Designing a minibinder against a Balneolaceae DUF559 domain-containing protein

This site asks a binder to handle charge and grease together. Aspartates and glutamates line a helix and its neighboring loops, mixed in with aliphatic and aromatic side chains, so a partner has to cover nonpolar surface without leaving carboxylates buried and unpaired. The target is a DUF559 domain-containing protein from Balneolaceae, possibly just one domain of it. All structures and binding effects here come from computation, with nothing measured at the bench.

Target sequence: MTKWEVRLWSDLKGKQMFGFKVRRQYGIDNFIVDFYCPEKLAIEVDGDVHYYPDKAEMDKRKDQRLHEEGIQLIRLKNEDLEEDYDSTVIYLEDKFKVRAYELHKPLKVDFD

Starting binder, a 93-residue helical minibinder: MSRGARERRLRKLRRLRRALENLLAKEEPPSPEMLLSVSMYYGLIFPKPPYEELREEIERMSPEERRRAVEEMLREVEEEERRLEEELRRMAQ

Co-folded model of the target and the binder:
Amino acid sequence: MTKWEVRLWSDLKGKQMFGFKVRRQYGIDNFIVDFYCPEKLAIEVDGDVHYYPDKAEMDKRKDQRLHEEGIQLIRLKNEDLEEDYDSTVIYLEDKFKVRAYELHKPLKVDFD
Amino acid sequence: MSRGARERRLRKLRRLRRALENLLAKEEPPSPEMLLSVSMYYGLIFPKPPYEELREEIERMSPEERRRAVEEMLREVEEEERRLEEELRRMAQ
Repeated sequence: MTKWEVRLWSDLKGKQMFGFKVRRQYGIDNFIVDFYCPEKLAIEVDGDVHYYPDKAEMDKRKDQRLHEEGIQLIRLKNEDLEEDYDSTVIYLEDKFKVRAYELHKPLKVDFD
Repeated sequence: MSRGARERRLRKLRRLRRALENLLAKEEPPSPEMLLSVSMYYGLIFPKPPYEELREEIERMSPEERRRAVEEMLREVEEEERRLEEELRRMAQ
């Protein structure tokens, strides 16, 4: 796990994202995502600075497959976490809020 | 408000303050998307307009207006942070 994956886990664990239970290094079919919650929301920290020809196509296939399973994938960039960690976490929290709304899930009072 | 509720509120204020400070430290003005995100987070702590009204208002802002909106939020966040810190100090005595 990268430095930013470790840091991000400290903000995701313990149901800190509006009560969502987040798991690390979770297997979905034949993929492993960095973080996943049962509400079919997945998170990947894309820190690969080495581009290779098949990466974009592999990512496309993964994204399509996860979408077909009803899993929303949020991909975060390492550079955003480096430059704007708190802003990126705030952005991510908004994605959890939207997901809860889509599922008609009751949220903690701190959503108001 | 309980001590625990105040501590949770202070943690949110501190994250928001750091995010706003970082946005202002950049040469580039805040993007509309980032301003919307911090404004929604601000609304967890303070009263806010409805989401659609806020989004439309932000889309009409110039880059300089977006920077000024972040500056205004930062001042309000800093004031509330100081107030809560003082309240918690008094409760610890």

At the outset, the binder's first helix supplies most of the contacts. Its K12, R15 and R18, with K26 in the following loop, form salt bridges to target aspartates, while N22 hydrogen bonds to the target's D84 and the backbone of E83. On the second helix, M34 and Y41 rest against the target's S87 and I90. Swaps always refer to binder residues, and each variant is built on, and compared with, the best design so far.

The first variant is K12S/R15K/A19L. K12 pairs with the target's D110, R15 bridges to D11 and D86 while lying against V89 and I90, and A19 sits against D86 and S87. Computed binding goes down sharply, and no reliable bound arrangement emerges. Serine gives up a charge, lysine lacks arginine's broad hydrogen-bonding head, and leucine may crowd a tight spot, but their effects cannot be separated.

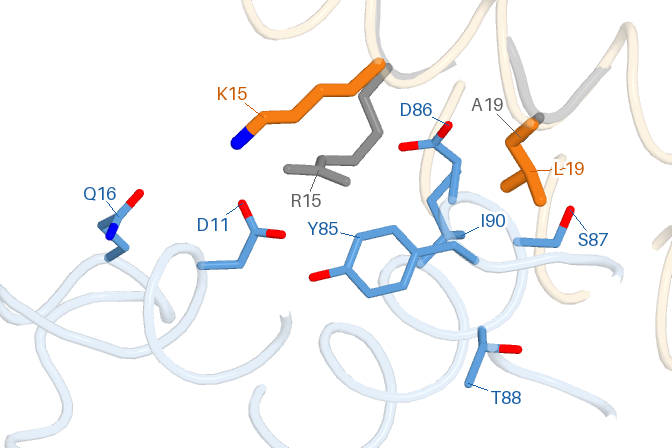
R15K and A19L overlaid on the earlier pose near target D11, D86, S87 and I90, with old side chains gray, new ones orange and target residues blue. Here and below, any dashes link polar atoms that lie close in one sampled model; the text counts only contacts that most of the models share.

Next comes A5K/M34I/Y41M. A5 has no stable partner, M34 touches the target's S87, and Y41 touches I90. The predicted effect is positive, making this the best design so far. K5 and I34 make no lasting contact, but M41 reaches the target's F18, I90 and E93, and the binder's R8 takes over the D110 salt bridge from K12. Flexible methionine may fit this surface better than a rigid ring, though this variant alone cannot assign the credit.

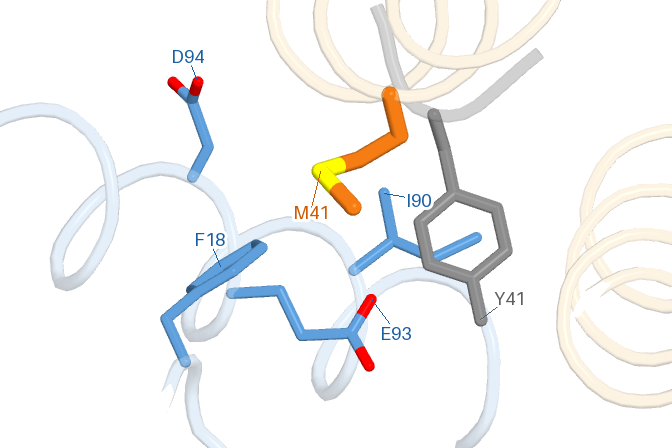
Y41M beside target F18, I90, E93 and D94.

M40I changes a second-helix methionine that only grazes the target's D94 and K97. It is predicted to be very harmful, and the complex can no longer be placed with confidence. Isoleucine branches close to the backbone and suits helices less well, which could disturb this part of the binder.

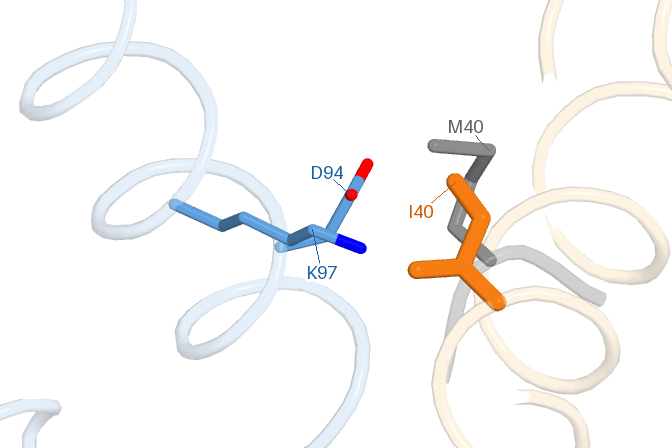
M40I beside target D94 and K97.

S37K replaces a serine lying lightly against the target's I90, Y91 and D94. Computed binding falls steeply, with no dependable model of the complex. Although lysine could in principle pair with D94, there is probably too little room for it where these helices meet.

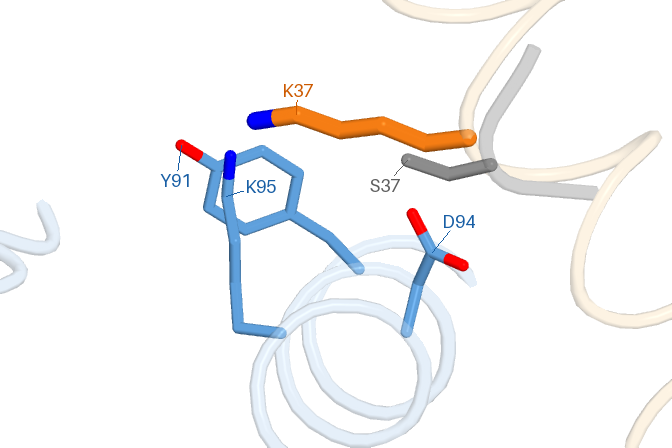
S37K overlaid on the earlier pose near target Y91, D94 and K95.

In M40I/Y42H/L54A, M40 skims the target's D94 and K97, while Y42 and the third helix's L54 have no regular target contact. The predicted effect is negative. I40 settles against K97, H42 and A54 stay out of the interface, and the binder's R8 loses its hydrogen bond to the D110 backbone. The drop is milder than with M40I alone, so another swap may be compensating.

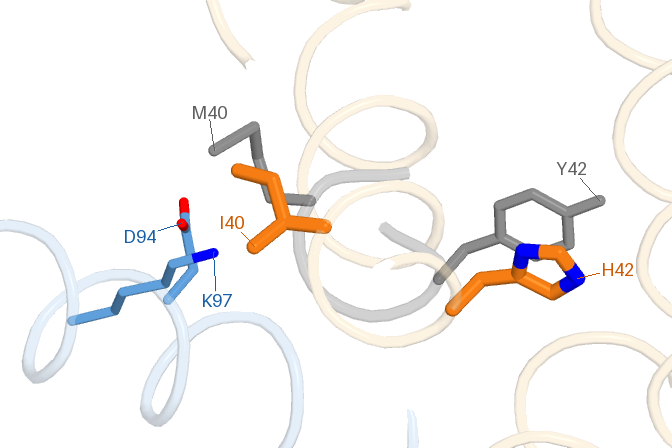
M40I and Y42H, with target D94 and K97.

L54A by itself trims that third-helix leucine, which sits away from the target. Computed binding goes up, and the swap is carried forward. A54 still touches nothing on the target, but the binder's S37 now hydrogen bonds to and rests against D94, which M41 also reaches. The benefit looks indirect, perhaps from a small change in how the binder's helices settle together.

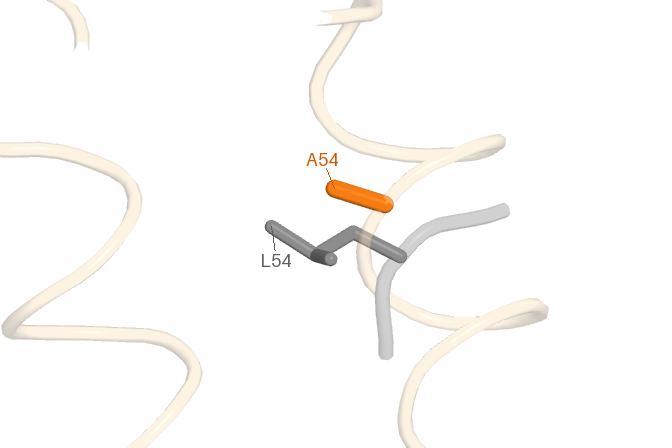
L54A, with no target residue near enough to draw.

R8K/R11Q/M41R alters both interface helices. R8 holds the target's D110 by side chain and backbone, R11 has no fixed partner, and M41 lies across F18, I90, E93, D94 and K97. The combination is predicted to be severely harmful, leaving no trustworthy pose. Arginine at 41 may bury a charge against nonpolar residues, and lysine at 8 may not reproduce the grip on D110. Either could be responsible.

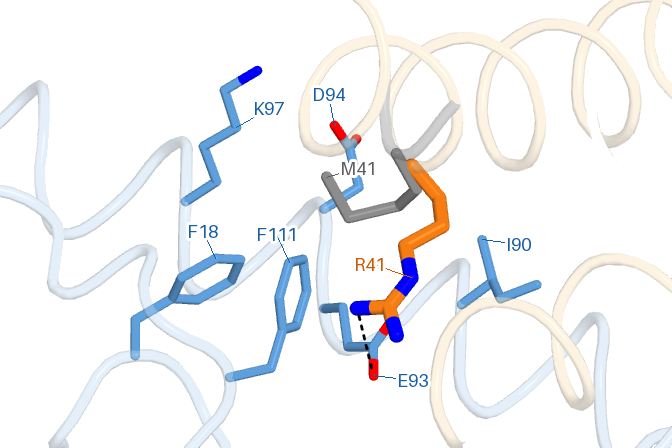
M41R among target F18, I90, E93, D94, K97 and F111.

Next is K5E/R8L/L44I. At this stage K5 hydrogen bonds to the backbone of the target's D112, R8 holds D110, and L44 nestles against F18, K97 and F111. The predicted effect is strongly negative. E5 only brushes D110, L8 touches V109 and D110 without polar bonds, and I44 keeps K97 but loses both phenylalanines. The binder's S37 also lets go of D94, and M41 of F18. Removing positive charge beside an acidic tail and loosening the aromatic packing probably both cost something.

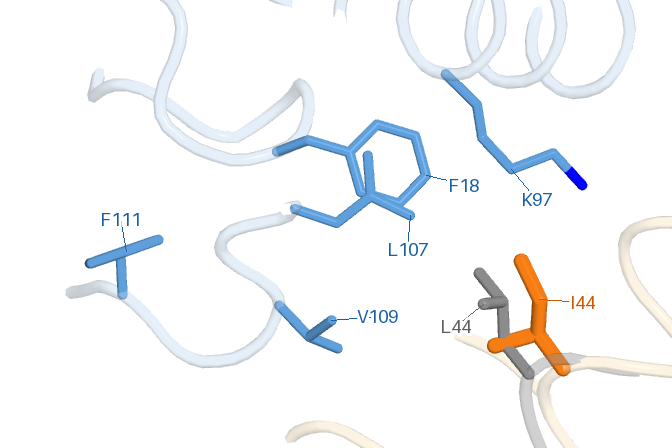
L44I near target F18, K97, L107, V109 and F111.

M40I is now tested alone with A54 in place, where M40 just reaches the target's D94. Computed binding drops a long way. I40 leans on K97, while the binder loses the S37 contacts with D94 and the R8 bond to the D110 backbone. Changes that far apart suggest the binder sits differently as a whole.

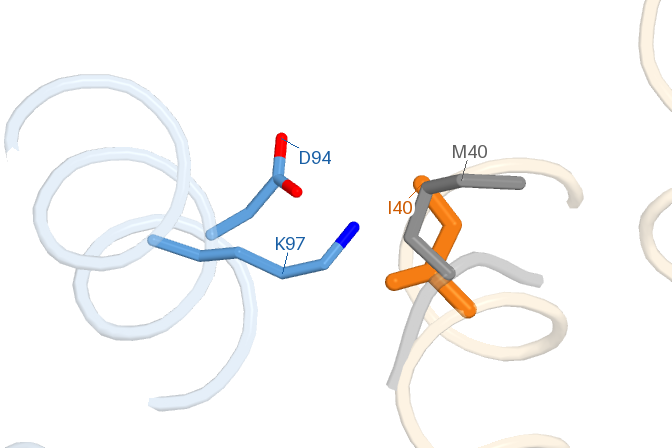
M40I near target D94 and K97.

Y42H on its own changes a tyrosine with no persistent target contact. It is predicted to be harmful. H42 makes no contact either, but the binder's S37 loses its hydrogen bond to D94 and M41 moves off K97. The tyrosine may help support the second helix from within the binder.

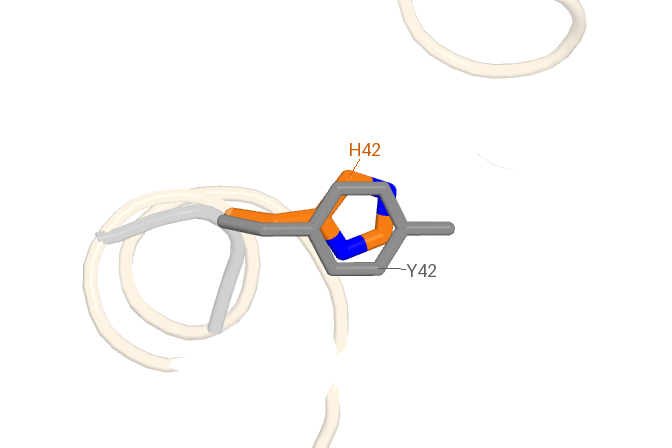
Y42H, with no target residue in drawing range.

R9M replaces an arginine that lies against the target's F111. Computed binding goes down. Methionine keeps that contact, so the contacts leave the loss unexplained, though positive charge may be useful near the target's acidic tail.

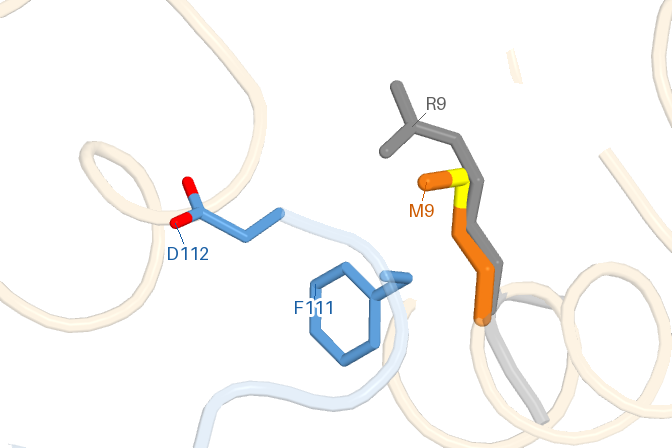
R9M beside target F111 and D112.

P47N changes a proline in the loop after the second helix, clear of the target. The predicted effect is strongly positive, and this becomes the best design so far. N47 gains no target contact, and the binder actually loses the S37 contacts with D94 and the M41 contact with F18. The interface does not account for the gain, which might come from a more relaxed loop. Evidently the S37 hydrogen bond is dispensable.

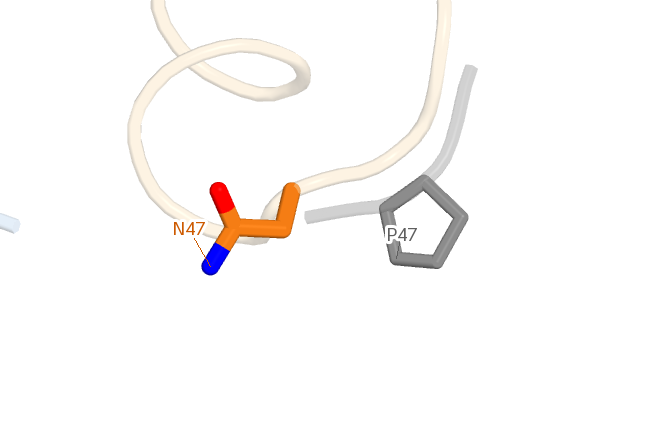
P47N with the old binder overlaid on the new pose, and no target residue close enough to show.

R8Y/K12L/R15W replaces basic residues along the first helix. R8 holds the target's D110, K12 now pairs with E93 and touches F111, and R15 bridges to D11 and D86. Computed binding plunges, and no convincing complex forms. The likely cause is that bulky neutral side chains leave these carboxylates without partners, although no single swap can be blamed.

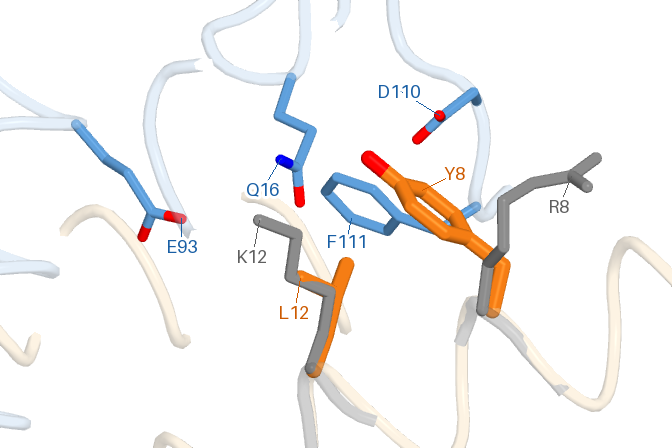
R8Y and K12L overlaid on the earlier pose near target E93, D110 and F111.

M40I returns on the N47 background, where M40 rests against the target's D94. The swap is predicted to be highly harmful. I40 again shifts to K97, and the binder's E33 loses Y91, although K5 gains a bond to the D112 backbone. The repeated penalty suggests that this position suits methionine's unbranched shape.

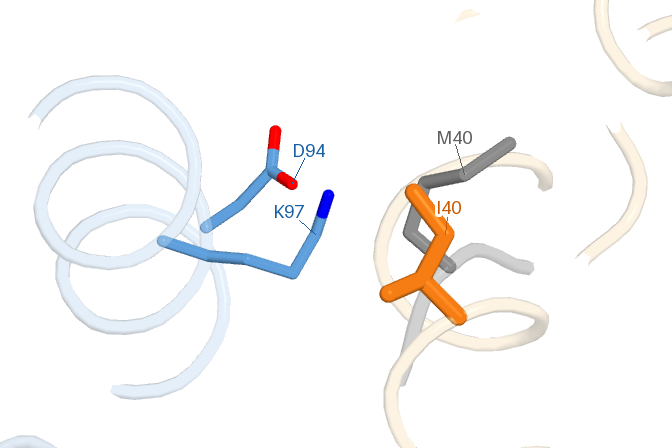
M40I with target D94 and K97.

M1K changes the binder's first residue, which has only glancing contact with the target's D112. It is predicted to be harmless but no help, and is not kept. Lysine makes the same faint contact, probably because the chain end is too mobile to hold a salt bridge.

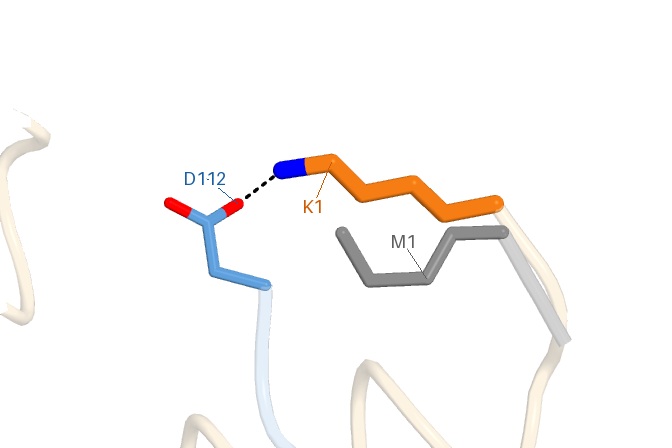
M1K near target D112.

R11M replaces a first-helix arginine with no settled target partner. Computed binding is essentially unchanged, so R11 stays. M11 is also unengaged, and new contacts from the binder's K5 to D110 and R9 to the F111 backbone bring no net benefit. This particular charge appears to matter little.

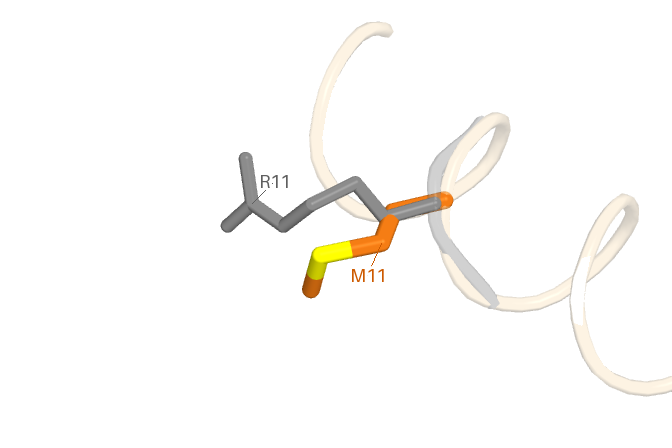
R11M, with no target residue nearby to draw.

M40I/Y42H/F46M combines swaps in the second helix, where M40 touches the target's D94 and the aromatic residues make no consistent target contact. The predicted effect is heavily negative. I40 moves to K97, H42 and M46 remain unengaged, and the binder's L44 loses F111. M40I and Y42H are each unfavorable alone, so little can be concluded about F46M.

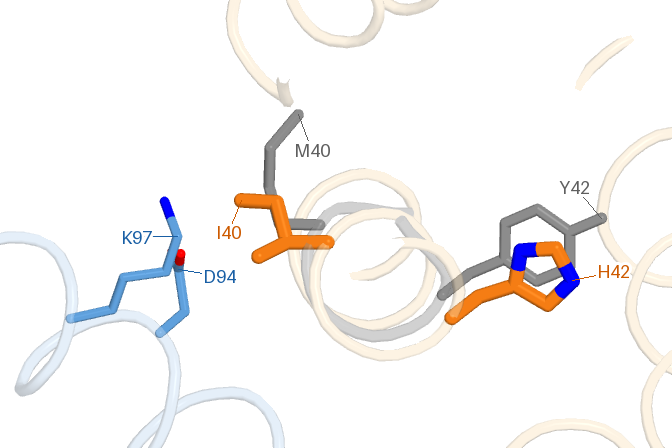
M40I and Y42H, shown with target D94 and K97.

M41Y restores the starting tyrosine where methionine now touches the target's E93 and F111. Computed binding goes down substantially. Y41 contacts I90 and E93 but misses F111, and the binder's R8 loses its bond to the D110 backbone. This isolates position 41 and supports the idea that methionine's flexibility helps it fit here.

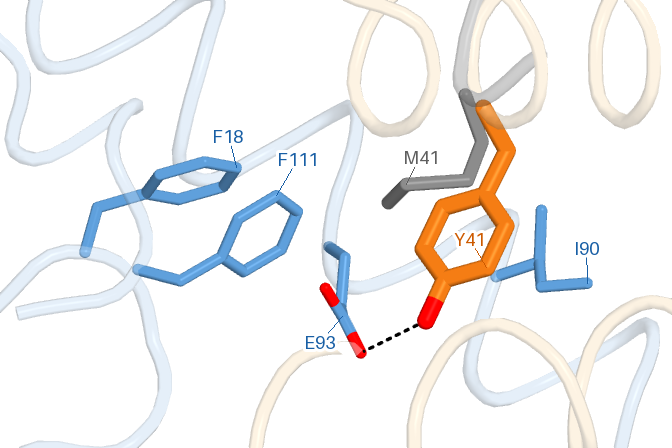
M41Y among target F18, I90, E93 and F111.

The best design overall carries A5K/M34I/Y41M/P47N/L54A. It is predicted to bind far better than the start, with a confidently modelled interface.

Final sequence: MSRGKRERRLRKLRRLRRALENLLAKEEPPSPEILLSVSMMYGLIFNKPPYEEAREEIERMSPEERRRAVEEMLREVEEEERRLEEELRRMAQ

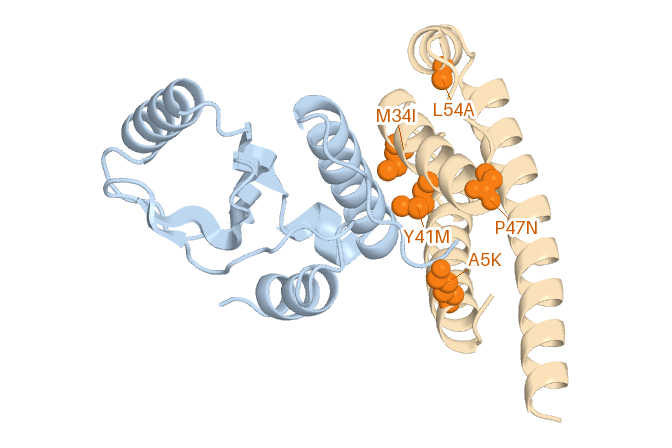
The final complex, with the target pale blue, the binder pale orange and side chains that differ from the start as orange spheres.

The predictions favor a basic first helix facing the target's acids: R8 at D110, K12 at E93, R15 at D11 and D86, and R18 at D86, with N22 and K26 at D84. That pattern rests on modelled contacts and combined swaps, whereas arginine at 9, against F111, has support from a single swap. Positions 1 and 11 look tolerant.

On the second helix, the predictions favor a small residue at 37 against the target's I90, methionine at 40 against D94, and methionine at 41 against E93 and F111. The binder's L16 and V38 add cover over I90, while L44 and I45 meet the patch formed by F18, L107 and F111. Away from the interface, the models prefer Y42, N47 and A54. They argue against stripping the first helix of its interface charges, and against lysine at 37, isoleucine at 40 or tyrosine at 41.